Side-chain preferences of a minibinder against the ribosomal silencing factor RsfS

The target was RsfS from Akkermansiaceae, with the sequence: MSPDSKELALACAQAASDIKAENVSIYDLRGTSSITDFAVICTASSVPHLRAVLRDVDKDVDEKYGISPVYAERTPNALWSVLDYIDVMVHVMSEEVREFYQMEQLWKDATRLEWTAQP

The starting design was a 65-residue minibinder: MNSELRAQAYFFVLLIQLQKGIPFSDELLDAVIDAIAEARGKELTEEEQEAIREILRERYERKNQ

Folding the sequences together gives this model.
């Protein structure tokens, strides 16, 4: 079963939320970006948590759709990592990185996809 | 550092396309390199600049092939 890019972005956001990633946001970039359709951006509270978010998103998407990322960062102790599904990019950041870049201000003009995590 | 470089490249290319509407081009790649340098507070080495260009060119090709 092959999801469209919006469905994939929602599934990534849900998986991150299920393992308690904070500030999970989806940005719709269709018509704006030539390299992806959606960015899912979320925050992890620690390095182990960041690694767990990456692992669980990868696992959940594979279980649901049989899709694996074309790039998945595996560097130990990374404070900012990406899962690349081509049509969706998942960025997982520590709180320190998120604060440093003032994420909300940088993306203030982006189209946010409204979404609600399912319990 | 090298792991963060790809994440920064992916992040800033999206941000710059969102903010300025620049099509994929050498101009866009230069803007990404400048944005990363500004965020880091220092210039990128030649090797880092070339890595960003290769990462983003390869990524653009994967999306648009």

The site on the target comprised a strand surface (including Y71, W80, V82, D84 and M89), loops around S33 to D37 and I86, and a helical stretch from Y101 to W107. The binder's first helix lay across these, while its third helix met the loops. All structures and binding effects described here were inferred by computation, and none was observed experimentally. Mutations were made only in the binder, each on the current lead, which was initially the starting design.

The first mutant, R59K, scored above the starting design. In the third helix, lysine kept arginine's salt bridge to target D84 and its hydrogen bonds to the backbone of I35 and I86, but no longer packed against I86 or M89. Binder L14 now reached M89, so a slimmer side chain may have eased crowding. This mutant became the current lead.

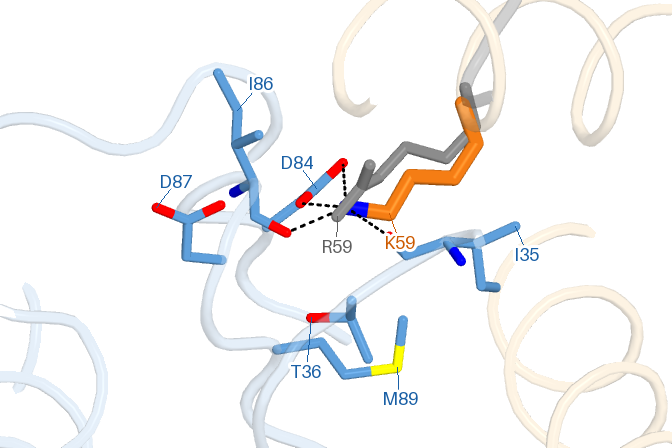
R59K beside target I35, D84 and I86, with the old side chain gray, the new one orange and target residues blue. Each close-up shows one of several predicted models, with close polar atoms joined by dashes; some don't hold up in repeat predictions, and the text doesn't count them.

A7L, in the first helix, was computed to be unfavorable. Alanine had rested on target W80, and leucine extended to S81 and V82 as well, while binder Y10 lost its hydrogen bond to target D84. The larger side chain probably disturbed the seating of the helix.

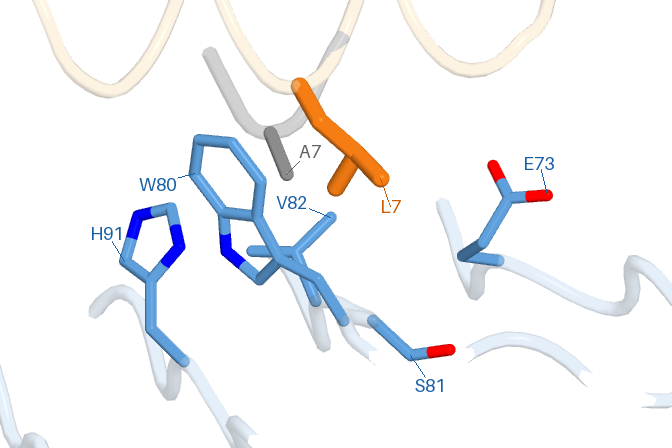
A7L with target W80, S81 and V82.

Predicted affinity was lower for E4K. Near the start of the first helix, glutamate had only grazed target L79 and W80, and lysine just brushed Y101. Binder Y10 also lost contact with target D84, suggesting that the charge reversal acted indirectly.

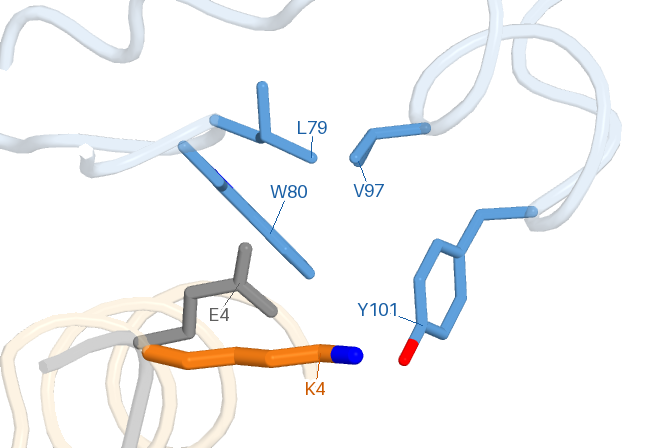
E4K near target L79, W80 and Y101.

L14F was inferior by the score. Midway along the first helix, leucine had nestled among target L29, I35, T36, M89 and W107. Phenylalanine retained only L29 and reached toward A110, as though its rigid ring could not follow the contours of this largely nonpolar hollow.

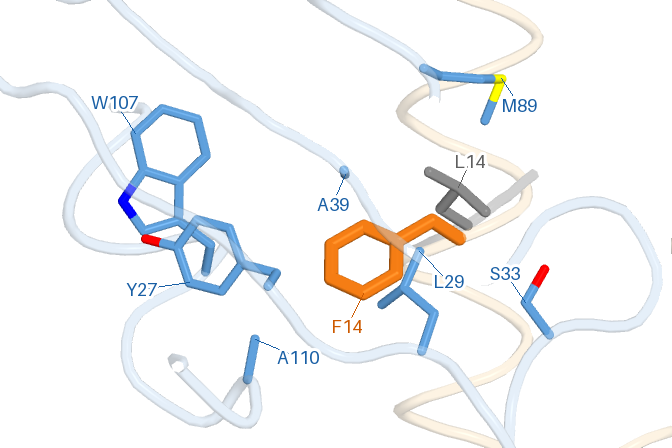
L14F among target L29, M89, W107 and A110.

At the next position, L15M scored level with the current lead and was not retained. Leucine had touched target L106 and W107, whereas methionine touched only L106. This spot appeared to accept either nonpolar chain.

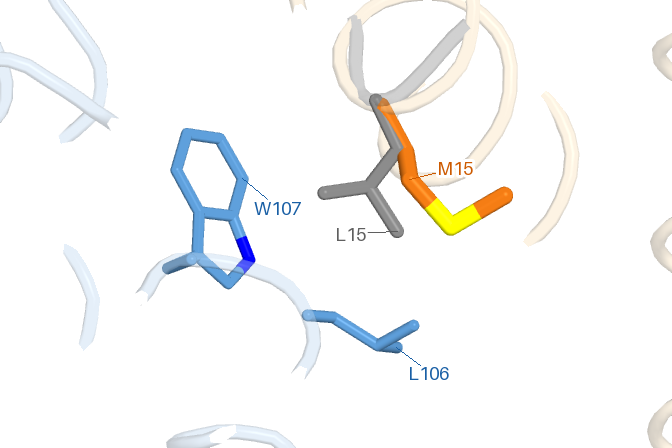
L15M beside target L106 and W107.

K59Y was computed to be strongly unfavorable. Tyrosine lay against target I35 and M89 without lysine's salt bridge or backbone hydrogen bonds. Binder R62 took up the pairing with target D84, but binder Y60 came away from target S34 and I35. A bulky ring may have unsettled the third helix against the loop.

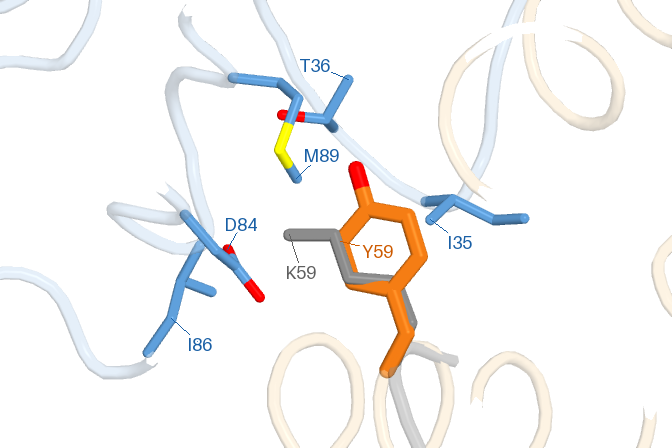
K59Y with target I35, D84, I86 and M89.

Y10H scored below the current lead. From the first helix, tyrosine had covered target V82, D84 and M89 and formed a hydrogen bond to D84. Histidine kept only the M89 contact, presumably because its smaller ring fell short of the aspartate.

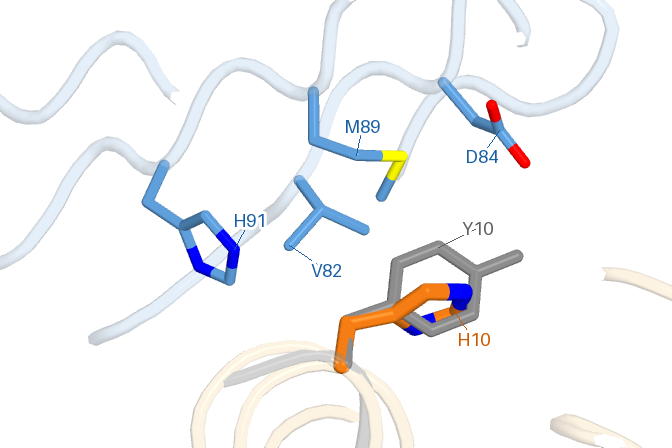
Y10H over target V82, D84 and M89.

Y10M likewise gave lower predicted affinity. Methionine also touched only target M89, and binder L14 lost its own contact with that residue. A flexible nonpolar chain apparently could not replace tyrosine's broad face and hydroxyl group.

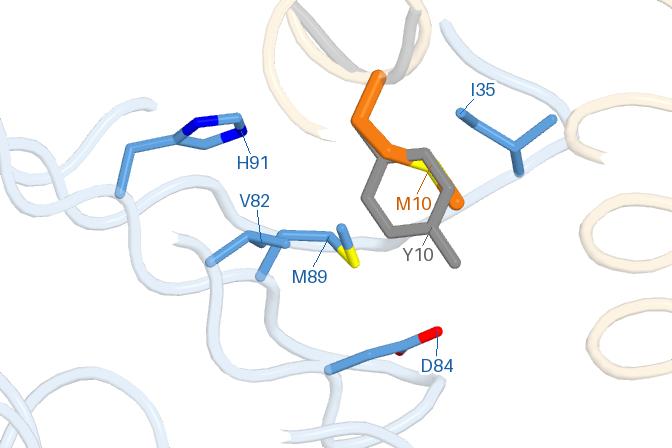
Y10M facing target V82, D84 and M89.

K59M was superior by the score and became the current lead. Methionine packed only on target I35, giving up the D84 salt bridge and the backbone hydrogen bonds, while binder R62 gained contact with target I86. The contacts alone did not explain the gain, although a neutral chain might avoid the cost of partly burying a charge. Taken with arginine, lysine and tyrosine, this suggested that a slender, flexible shape mattered more here than charge pairing.

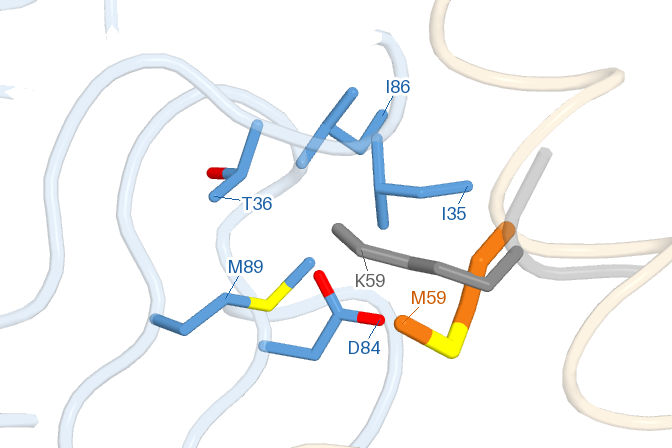
K59M beside target I35, D84 and I86.

R40E, in the second helix, was computed to be unfavorable. Neither residue made a lasting contact with the target, so the interface offered no direct explanation. Long-range repulsion from the acidic target or an effect on the binder's own fold was possible.

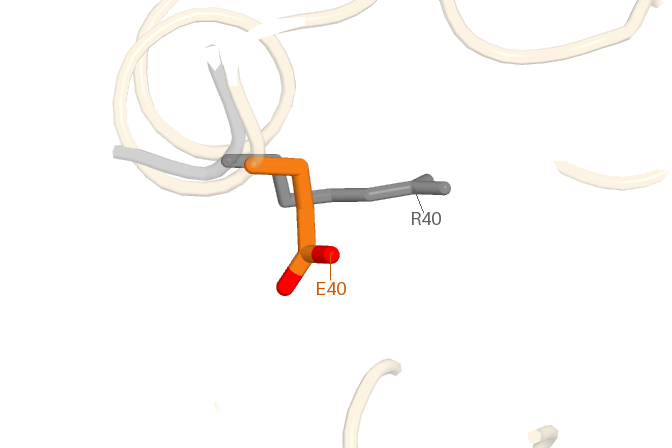
R40E, with no target residue near enough to be shown.

The A7K mutant scored below the current lead. Lysine kept alanine's contact with target W80, added a hydrogen bond to its backbone and reached E73. However, binder S3, F11 and Q17 lost contacts with target E73, L106 and the S34 backbone, respectively. As with leucine, a long side chain here seemed to shift the helix.

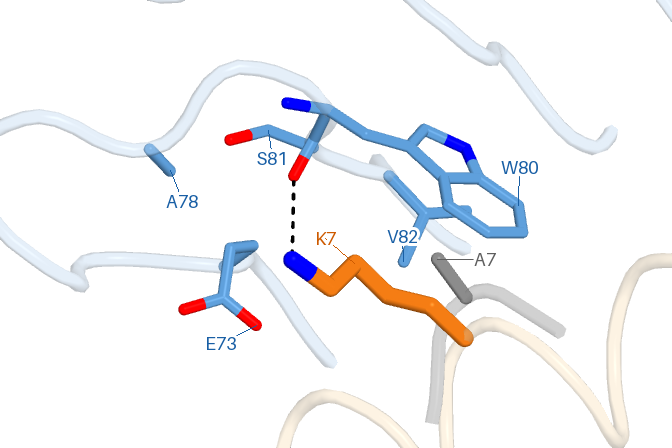
A7K with target E73 and W80.

Predicted affinity was far lower for Y10P. Of tyrosine's target partners, proline kept only M89, and binder F11, Y60 and R62 also lost contacts. Proline lacks the backbone NH needed for helical hydrogen bonding, so distortion of the first helix probably compounded the loss of the ring.

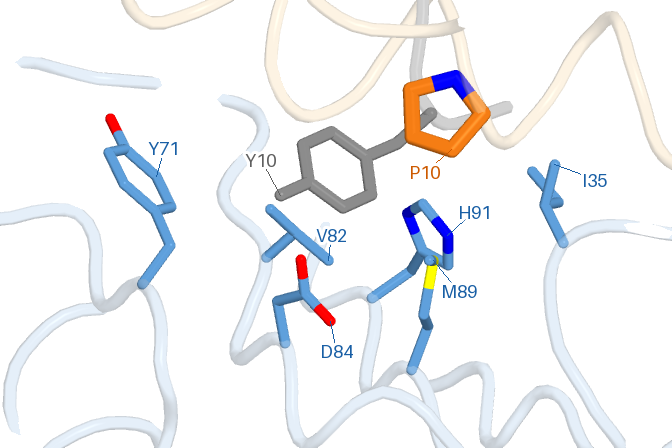
Y10P near target V82, D84 and M89.

Y10A was inferior by the score. Alanine lost all of tyrosine's contacts and only skimmed target H91. Binder R6 and A7 now met target V82, evidently without compensating. Because alanine suits helices well, this pointed to the tyrosine side chain itself as important.

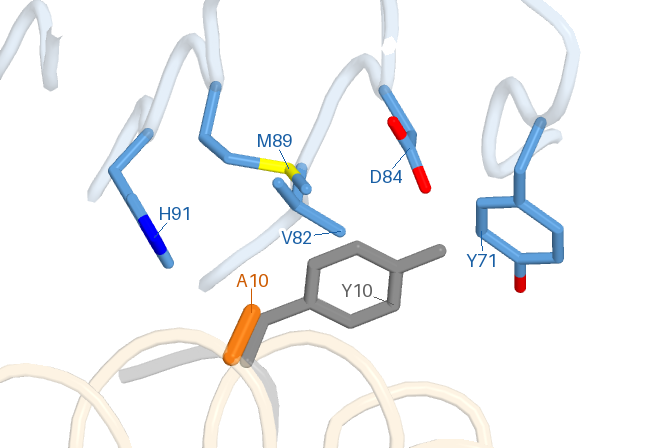
Y10A with target V82, D84, M89 and H91.

N64H left predicted affinity essentially unchanged and was not carried forward. At the end of the third helix, asparagine's hydrogen bond to the backbone of target S34 gave way to histidine packing on the same residue. Either interaction seemed adequate at this edge.

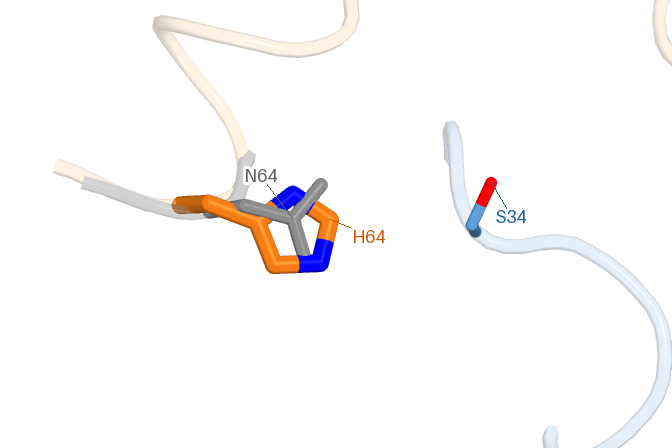
N64H next to target S34.

A7V was computed to be neutral, and alanine was kept. Valine stayed on target W80 and added E73. Binder S3 gained hydrogen bonds to target E73 and T75, while binder Q17, R62 and K63 each gave up an interaction. The position appeared to have room for valine, though not for the longer leucine or lysine.

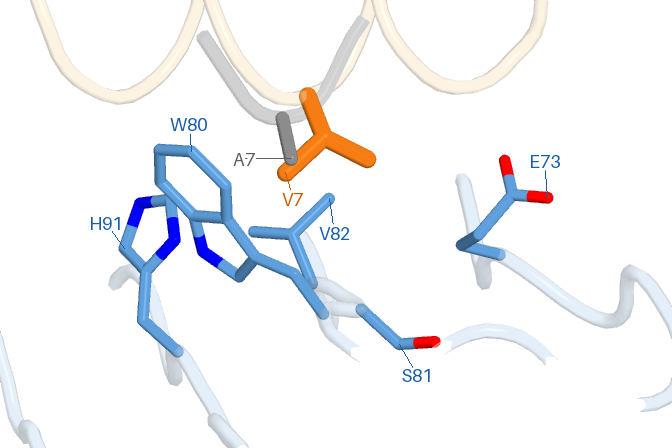
A7V against target E73 and W80.

F11L scored above the current lead and replaced it. In the middle of the first helix, phenylalanine had packed on target W80, M103, L106 and W107, and leucine kept all but L106. Binder L14 and L15 gained contact with target W107 as binder L18 lost it, and binder E4 formed a hydrogen bond to target Y101. The smaller nonpolar side chain may have let the helix settle more closely between the tryptophans.

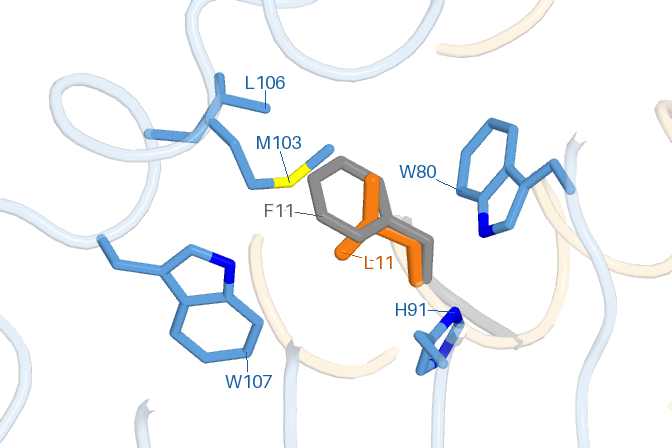
F11L among target W80, M103, L106 and W107.

R6V scored about the same as the current lead and was not adopted. Early in the first helix, valine packed on target Y71 just as arginine had, suggesting that this contact did not depend on a positive charge.

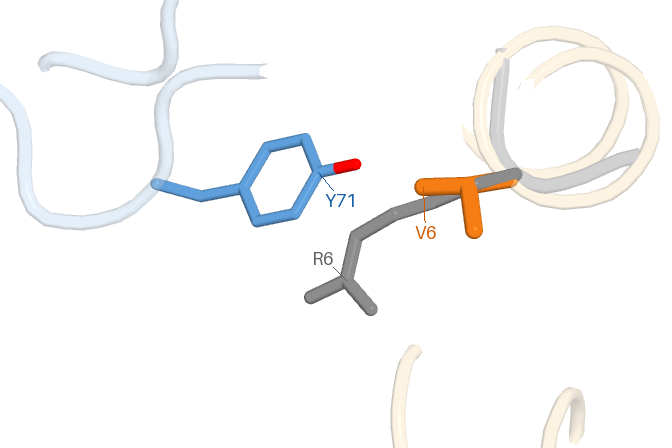
R6V beside target Y71.

The best design overall was therefore F11L+R59M, with methionine reached by way of lysine. It scored far above the starting design, and its interface was predicted with confidence. Its sequence was: MNSELRAQAYLFVLLIQLQKGIPFSDELLDAVIDAIAEARGKELTEEEQEAIREILREMYERKNQ

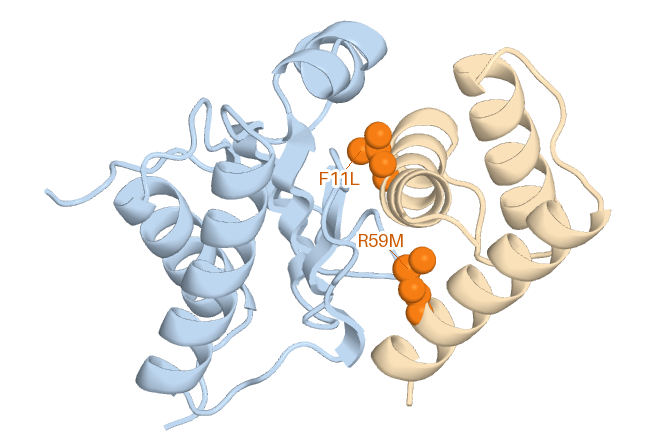
The final complex, with the target pale blue, the binder pale orange and the side chains changed from the start as orange spheres.

Overall, the predictions favored a binder whose first helix carried a closely fitting, mostly nonpolar face. Position 10 called for tyrosine, covering target V82 and M89 and hydrogen bonding to D84, as every replacement scored lower. Leucine was preferred to phenylalanine both at position 11, against target W80, M103 and W107, and at position 14, against target L29, I35 and W107. Position 7 needed a small residue, alanine or valine, over target W80. In the third helix, position 59 did best with slender, uncharged methionine against target I35. Polar anchors persisted around this core, from binder Q8 to target Y101, binder Q17 to target S33 and S34, and binder K63 to target D37 and D87, although their contributions were not tested.

Binder positions 6, 15 and 64 tolerated the substitutions tried. The predictions argued against long side chains at position 7, aromatic rings at 11, 14 and 59, proline within the first helix, and charge reversal at 4 or 40. They rewarded side chains that fitted the available space, and extra contacts or a salt bridge did not by themselves ensure higher predicted affinity.